A nanobody against a lactoylglutathione lyase-like lyase

The chosen site on this lactoylglutathione lyase-like lyase posed a problem of mixed chemistry. Its strands and loops placed aromatic rings and small nonpolar side chains beside acidic, basic and hydroxyl groups. A binder had to cover the greasy parts without depriving the polar ones of partners, since a charge taken out of water is costly unless something pairs with it.

Target sequence: MAIAFNHTIVAAADREESARFFTEIFGLPPAKEFGPFLAVEVSNGVSLDFATARNADFPPQHYAFLVSEDDFDAIYGRIRERGLQHWADPRGRHSGEINHNDGGRGVYFQDPGGHYLEILTRPYGSGGDAQA

Starting nanobody (VHH) sequence: DVQLVESGGGLVHPGGSLRLSCAASGRTSSIKLVGWFRQAPGKDREFVAAIYWRGGATYYADSVQGRFTISRDNDKNSVYLQMNSLKPEDTAVYYCAALASVLVGGRREHYVYWGRGTQVTVSS

Structure prediction before any mutation:
């Protein structure tokens, strides 16, 4: 038996702004419009379907993406080039920094809809404990 | 490559009903969403309804909410649009469309396939 994540709807205040932000930051092709959705496919075939929410008070979600070291460099480079606020930790204590958890790299930032986006180069817990 | 063939269009009086069918063939495992769009004479093509191919969640344009129902039969690779309480304003060519995942130059990307359309006319 195999269970694979296939797609999710990403709420947005303005689906065009959010989808464009995502594709430009991640270096992906422009979103495809299909009815209420602007659809973006990530490398493993999962679709992010950006939709303008009827109510702008949608709760922020956390979306994390496992990326290669090279893709981290490219994405983080675009984050810095645009002067985007970013953090090493989910509590926001280390602004302008990245982390090296699990012997890789990670960073947090926000999309225009207020969702928390994370990129990381190693799965959580894959590199052992960096602190005793 | 996905092929889509619509059927079920025709002439109906106001207040009547029609059921449109869309049969999908080819690489149907690549389909993520299927929907209906329509284009009236002199107007832009507009969204009518959509359904996720596997999960079955449905979405409707405001103008058809409560009157139209989209459904699927994955055993037959088919999607249906039940149109009730039809109005003259529903007169249009109805197109089936599918959002699919395709491989382009080694990268997965979305592509939209279109059917040829079926005419729906609501008139006295």
């Amino acid at each position: 038996m195999a269970i694979a994540f296939n797609h999710t709807i990403v709420a947005a205040a303005d689906r065009e702004e959010s989808a464009r932000f995502f594709t430009e930051i991640f270096g992906l092709p422009p979103a495809k419009e299909f009815g209420p959705f602007l659809a973006v496919e990530v490398s493993n075939g999962v679709s992010l379907d950006f939709a303008t929410a009827r109510n702008a008070d949608f709760p922020p979600q956390h979306y994390a993406f496992l990326v290669s070291e090279d893709d981290f460099d490219a994405i983080y480079g675009r984050i810095r080039e645009r002067g985007l606020q970013h953090w090493a930790d989910p509590r926001g204590r280390h602004s302008g920094e990245i982390n090296h958890n699990d012997g890789g790299r990670g960073v947090y930032f926000q999309d225009p809809g207020g969702h928390y986006l994370e990129i990381l180069t190693r799965p959580y817990g894959s590199g052992g404990d960096a602190q005793a | 490559d996905v092929q889509l063939v619509e059927s079920g269009g025709g002439l109906v009086h106001p207040g009547g009903s029609l059921r449109l069918s869309c049969a999908a063939s080819g690489r149907t495992s690549s389909i993520k969403l299927v929907g209906w769009f329509r284009q009236a004479p002199g107007k832009d093509r507009e969204f009518v309804a959509a359904i996720y191919w596997r999960g079955g969640a449905t979405y409707y344009a405001d103008s058809v909410q409560g009157r139209f129902t989209i459904s699927r039969d994955n055993d037959k690779n088919s999607v249906y649009l039940q149109m009730n309480s039809l109005k003259p304003e529903d007169t249009a060519v109805y197109y089936c469309a599918a959002l699919a995942s395709v491989l382009v130059g080694g990268r997965r990307e979305h592509y939209v396939y279109w059917g040829r359309g079926t005419q729906v006319t609501v008139s006295s």

All structures and binding effects described here came from computational prediction, with no laboratory test. Residues are numbered sequentially along each chain, without an antibody numbering scheme. At each step a script made one or more mutations in the baseline, the best design up to that point, and the variant was compared with it.

Step 1. The mutations p.Leu33Phe/p.Val112Leu enlarged two nonpolar binder residues. Leu33 in CDR1 had rested against target Phe34 and Phe37, and Val112 in CDR3 against Phe34. The variant was predicted to bind far more loosely and was discarded. The model could not place it on the target with confidence, so no new contacts could be read. Crowding around target Phe34 was a plausible cause, but either mutation might have been responsible.

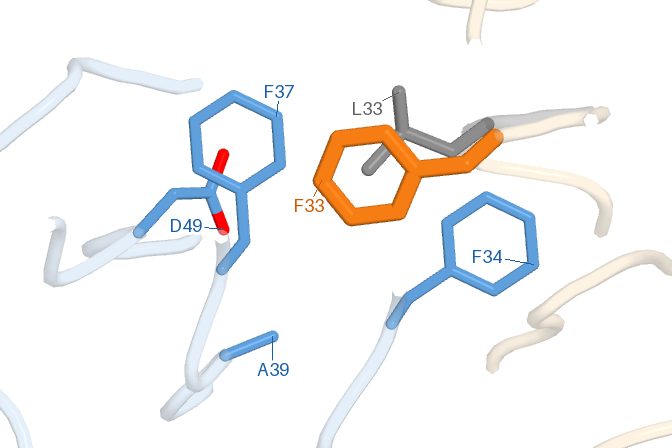
The p.Leu33Phe mutation near target Phe34 and Phe37, with the old side chain in gray, the new one in orange and target residues in blue. Here and below, any dashes link polar atoms that lie close in one sampled model; the description keeps to bonds found in a majority of the models.

Step 2. In CDR2, p.Tyr52Arg replaced a tyrosine that lay against target His7 and Phe37 and hydrogen-bonded to Asp49. Modelled in complex with the target, this variant seemed a stronger binder, and it became the baseline. Arginine kept both ring contacts and formed a salt bridge with Asp49, while the backbone of binder Glu109 gained a hydrogen bond to target Glu41. Arginine probably suited the spot because its long stem could lie along the rings while its charged tip met the carboxylate.

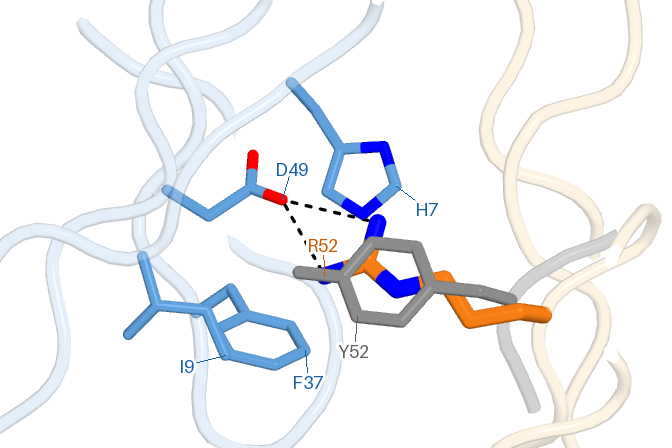
The p.Tyr52Arg mutation with target His7, Phe37 and Asp49.

Step 3. The pair p.Arg108Tyr/p.His110Arg altered CDR3. Arg108 had touched target Glu41, while His110 had nestled among target Lys32, Ala39, Val40, Glu41 and Ser47, hydrogen-bonding to Ser47 and the Ala39 backbone. The interface was computed to bind worse, so the baseline stood. Tyr108 lay against target Ser43, Asn44 and Gly45. Arg110 bonded to the backbone of target Pro30 and Ala39 but left Val40 and Ser47, and neighbouring binder Glu109 lost its contacts. The longer arginine may have fitted this niche poorly.

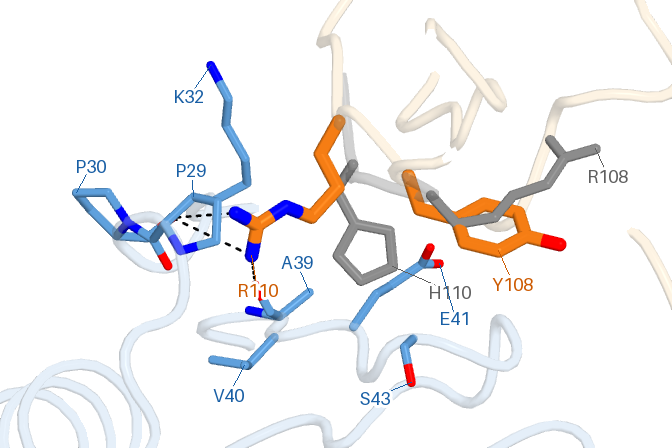
The p.Arg108Tyr/p.His110Arg mutations with target Pro30, Lys32, Ala39, Glu41 and Ser43.

Step 4. Here p.Arg108Tyr was made alone, again replacing the CDR3 arginine that leaned on target Glu41. By prediction, it probably left the binder holding on just as tightly, and it was not kept. Tyr108 touched target Glu41, Asn44 and Gly45, and Glu41 exchanged its hydrogen bond with binder Glu109 for one with His110. Position 108 therefore seemed not to need a positive charge, which pointed to Arg110 as the likelier problem in step 3.

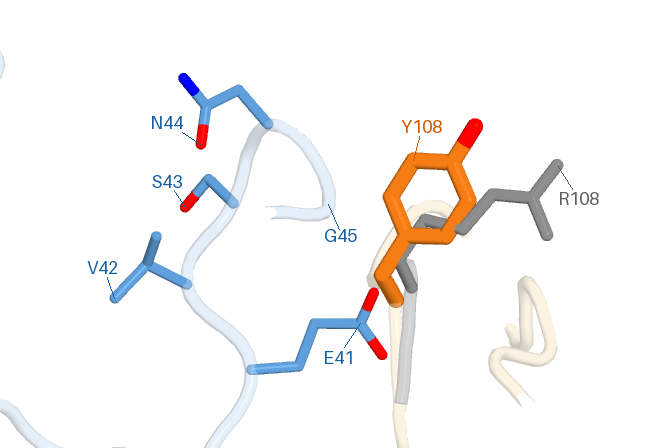
The p.Arg108Tyr mutation with target Glu41, Asn44 and Gly45.

Step 5. With p.Arg52Tyr/p.Gly106Asn, the binder exchanged the arginine that met target His7, Phe37 and Asp49, along with a CDR3 glycine that had no steady target contact. Predicted binding was looser, and the baseline was retained. Tyr52 kept the ring contacts but offered Asp49 only a neutral hydrogen bond, and Asn106 found no partner. Binder Lys32 also lost a salt bridge to target Glu41. The result was consistent with step 2 run backwards, although Asn106 could have contributed.

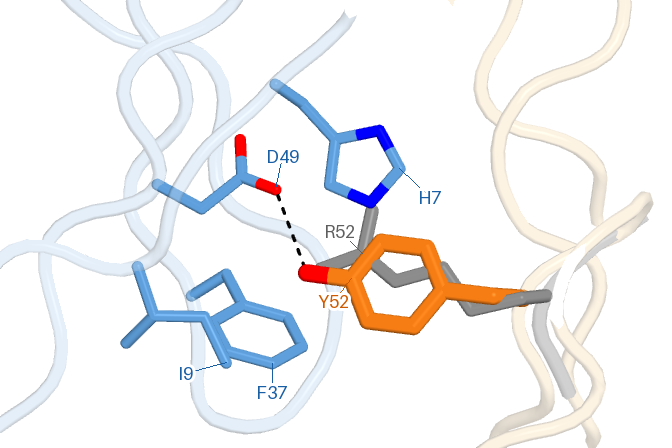
The p.Arg52Tyr mutation with target His7, Phe37 and Asp49.

Step 6. The mutation p.Arg52Gln put a neutral amide in place of the arginine that spanned target His7, Phe37 and Asp49. In the modelled complex this was seemingly a much weaker binder, and it was dropped. Gln52 only grazed His7, and binder Lys32 lost its links to target Glu41 and Gly45. Polarity alone was apparently insufficient, as the shorter side chain engaged neither Phe37 nor Asp49.

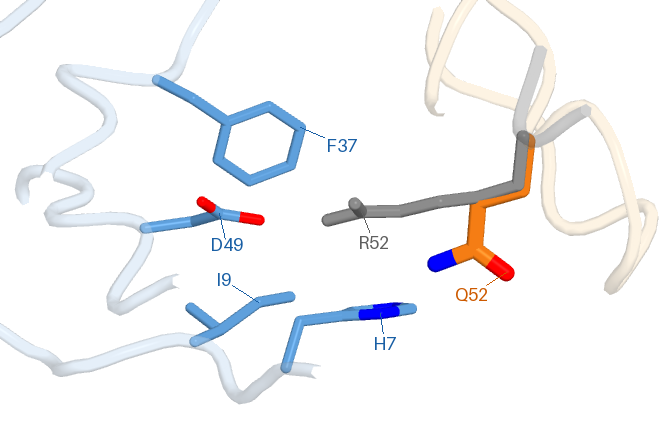
The p.Arg52Gln mutation with target His7, Phe37 and Asp49.

Step 7. Two binder arginines became nonpolar in p.Arg52Phe/p.Arg108Leu. The first had paired with target Asp49 beside His7 and Phe37, and the second had touched Glu41. The predicted interface bound far worse, leaving the baseline unchanged. Phe52 still met both rings and Leu108 still met Glu41, but Asp49 had lost its partner. Phenylalanine lacks tyrosine's hydroxyl, so an unsatisfied carboxylate was a reasonable explanation, though the effect of Leu108 was not isolated.

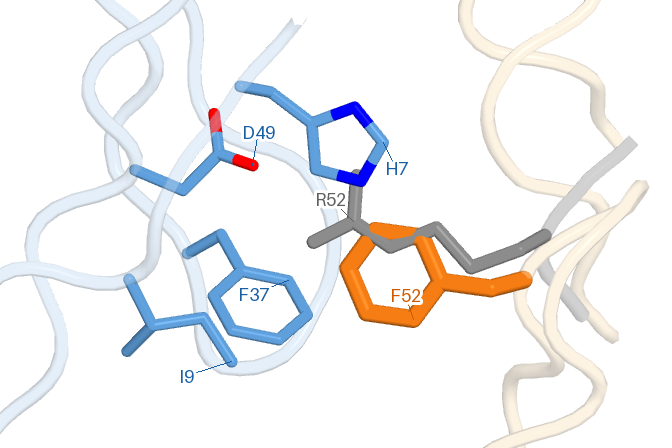
The p.Arg52Phe mutation with target His7, Phe37 and Asp49.

Step 8. The mutation p.Ala57Ser added a hydroxyl to a CDR2 residue with no consistent target contact. It was expected to leave binding about as tight as before and was not carried forward. Ser57 also stayed clear of the target, presumably giving its hydroxyl nothing to do at the interface.

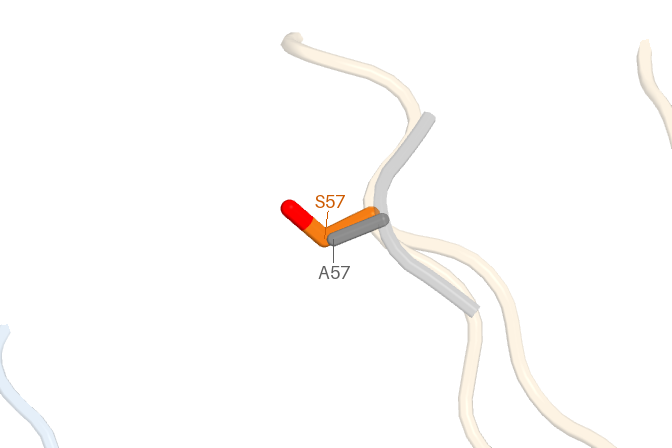
The p.Ala57Ser mutation, with no target residue close enough to be drawn.

Step 9. In p.Leu33Tyr/p.His110Lys, the binder changed the leucine lying on target Phe34 and Phe37 and the histidine in the niche around Ala39 and Val40. This variant was predicted to bind more loosely and was set aside. Tyr33 kept both ring contacts and hydrogen-bonded to target Asp49. Lys110 formed a salt bridge with target Glu41 but gave up Val40 and Ser47, while binder Lys32 lost its own bridge to Glu41 and Tyr59 slipped off target Pro36. The new bonds may simply have come at the expense of existing contacts, and neither mutation could be blamed alone.

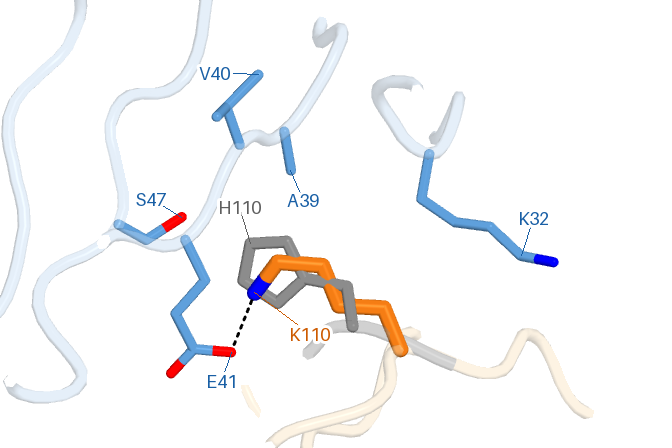
The p.His110Lys mutation with target Lys32, Ala39, Val40, Glu41 and Ser47.

Step 10. Both mutations in p.Arg52Tyr/p.Arg54Asn fell in CDR2, where Arg52 had bridged to target Asp49 and binder Arg54 had made no lasting contact. As modelled, the variant seemed no different as a binder, and the baseline stayed. Tyr52 again lay on target His7 and Phe37 and hydrogen-bonded to Asp49, while Asn54 had no steady partner. Given steps 2 and 5, Asn54 may have offset a cost from the tyrosine, but the contacts did not show how.

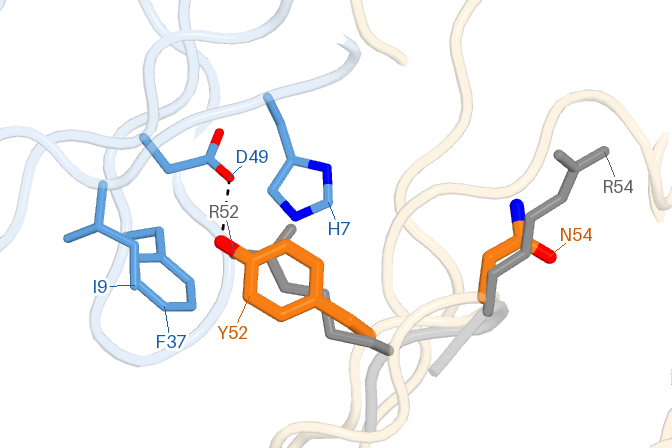
The p.Arg52Tyr/p.Arg54Asn mutations with target His7, Phe37 and Asp49.

Step 11. The CDR3 pair p.Arg108Lys/p.His110Glu replaced the arginine beside target Glu41 and the histidine bonded to Ala39 and Ser47. The interface bound worse in the prediction, and both mutations were dropped. Lys108 made a salt bridge with Glu41, but Glu110 brought a negative charge close to that same residue and held on only to target Lys32. Repulsion and an emptied niche probably outweighed the new bridge.

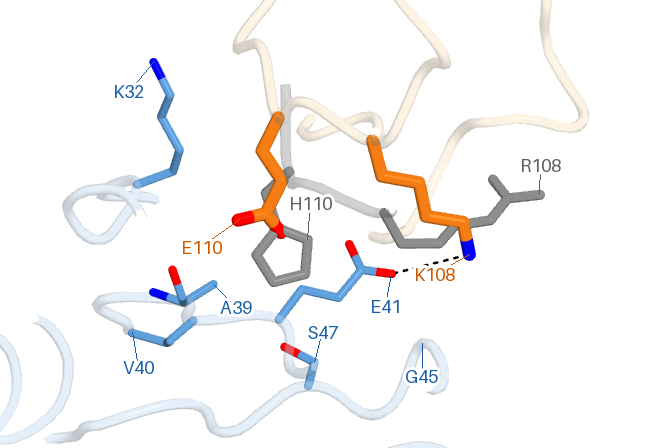
The p.Arg108Lys/p.His110Glu mutations with target Lys32, Ala39, Glu41 and Ser47.

Step 12. The mutations p.Ser29Asp/p.Val112Ile changed a CDR1 serine without steady target contact and the CDR3 valine resting on target Phe34. They were predicted to leave the binder binding more tightly, and both entered the baseline. Asp29 stayed off the target, Ile112 kept the Phe34 contact, and binder His110 gained a backbone hydrogen bond to target Lys32. Isoleucine adds one carbon while keeping valine's branching near the backbone, unlike the leucine of step 1, and may have fitted the ring more snugly. The pairing left the credit uncertain.

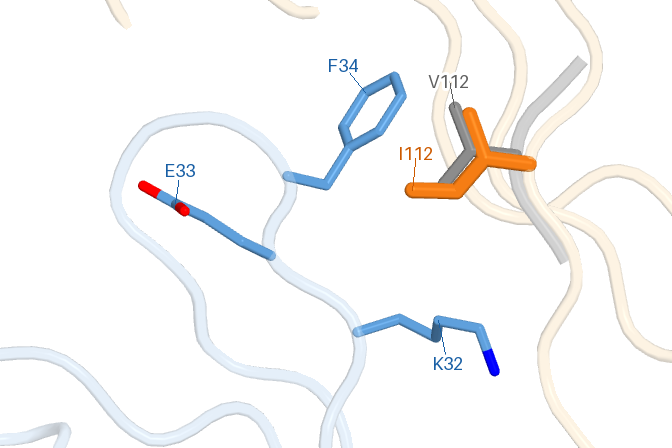
The p.Val112Ile mutation with target Lys32, Glu33 and Phe34.

Step 13. The mutation p.Arg52Ser shortened the CDR2 residue that, in this baseline, touched target His7 and paired with Asp49. The modelled variant appeared a far weaker binder and was discarded. Ser52 made no steady contact, and binder Glu109 and His110 lost backbone hydrogen bonds to the target, although Arg108 gained a salt bridge with target Glu41. Like glutamine, serine was probably too short to serve Asp49.

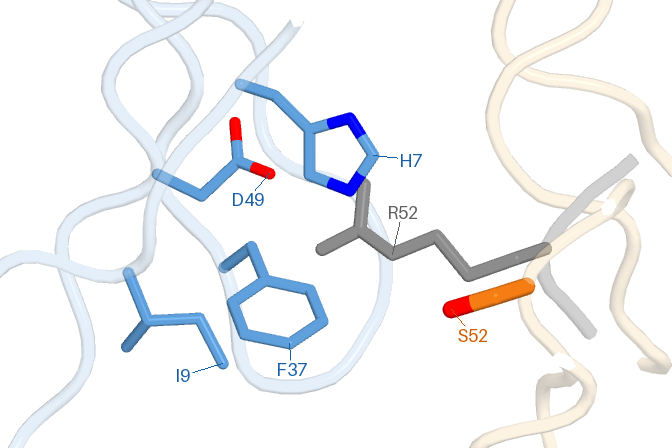
The p.Arg52Ser mutation with target His7, Phe37 and Asp49.

Step 14. In p.Arg54Asn/p.His110Leu, the binder exchanged a CDR2 arginine with no steady contact and the CDR3 histidine that hydrogen-bonded to target Lys32, Ala39 and Ser47. The interface was computed to bind better, and this variant became the baseline. Leu110 lacked those bonds but lay against target Lys32, Ala39, Val40 and Glu41. Binder Lys32 gained contact with target Ser47, binder Asp62 lost a salt bridge to the target's own Arg54, and Asn54 remained unengaged. Filling the niche seemed to matter more than hydrogen bonding within it, though either mutation could have supplied the gain.

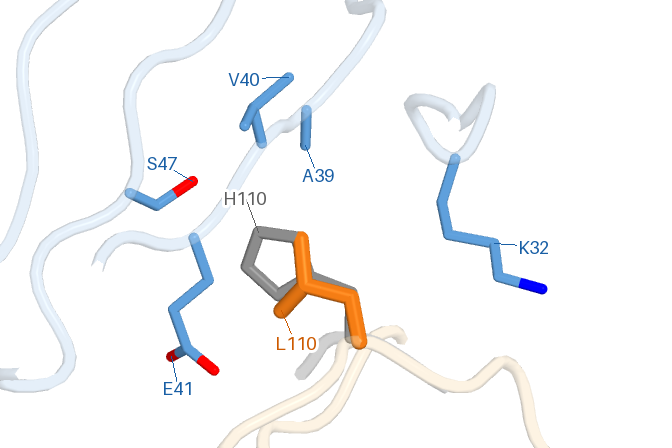
The p.His110Leu mutation with target Lys32, Ala39, Val40, Glu41 and Ser47.

Step 15. The reversion p.Leu110His replaced the leucine lying against target Lys32, Ala39, Val40 and Glu41, with binder Asn54 left in place. Binding probably stayed just as tight, according to the model, so leucine was retained. Histidine recovered its hydrogen bonds, while binder Lys32 lost contact with target Ser47. The two side chains thus seemed interchangeable. Together with step 10, this hinted that Asn54 had helped in step 14, for reasons its contacts did not reveal.

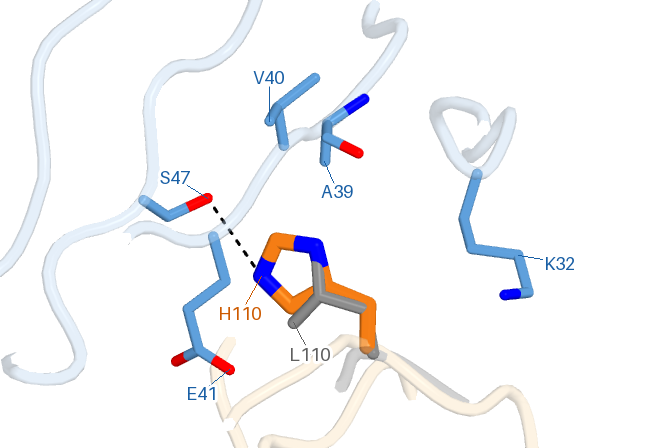
The p.Leu110His mutation with target Lys32, Ala39, Val40, Glu41 and Ser47.

The best design overall came from step 14 and carried p.Ser29Asp/p.Tyr52Arg/p.Arg54Asn/p.His110Leu/p.Val112Ile. It was predicted to bind far better than the starting nanobody, with a confidently modelled interface.

Final sequence: DVQLVESGGGLVHPGGSLRLSCAASGRTDSIKLVGWFRQAPGKDREFVAAIRWNGGATYYADSVQGRFTISRDNDKNSVYLQMNSLKPEDTAVYYCAALASVLVGGRRELYIYWGRGTQVTVSS

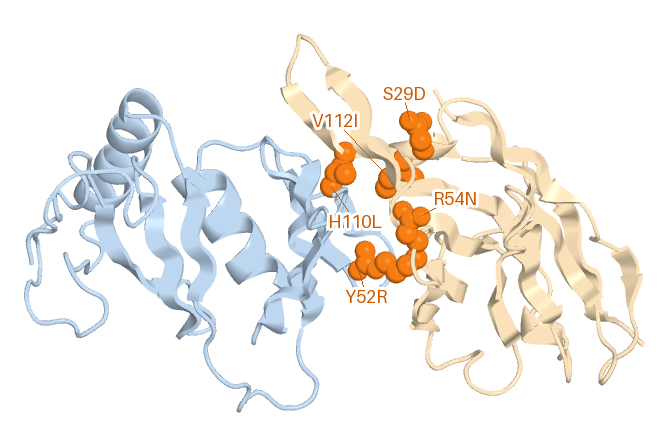
The whole final complex, with the target in pale blue, the binder in pale orange and side chains that differ from the start as orange spheres.

The predictions favored a nonpolar core with well-placed polar partners around it. Binder Leu33, Phe37, Ala50, Ala97, Leu99 and Ile112 gathered on target Phe34, while binder Phe47 and Tyr59 covered target Pro36. Within this core, the favored designs kept leucine at 33 and a β-branched residue at 112, and both variants with an aromatic ring at 33 fared worse, though each carried a second mutation.

Binder position 52 needed a long side chain able to bond to target Asp49. Arginine was preferred and tyrosine was workable, whereas short or purely nonpolar replacements were strongly disfavored. At binder position 110, the predictions favored a medium-sized, uncharged residue such as leucine or histidine against target Ala39 and Val40, and every variant with arginine, lysine or glutamate there lost ground. Target Glu41 was already served by binder Lys32 and Ser101, and adding other salt bridges to it never accompanied a predicted gain. Binder positions 57 and 108 tolerated some change, while Asp29 and Asn54 belonged to the favored design without any contact to explain their value.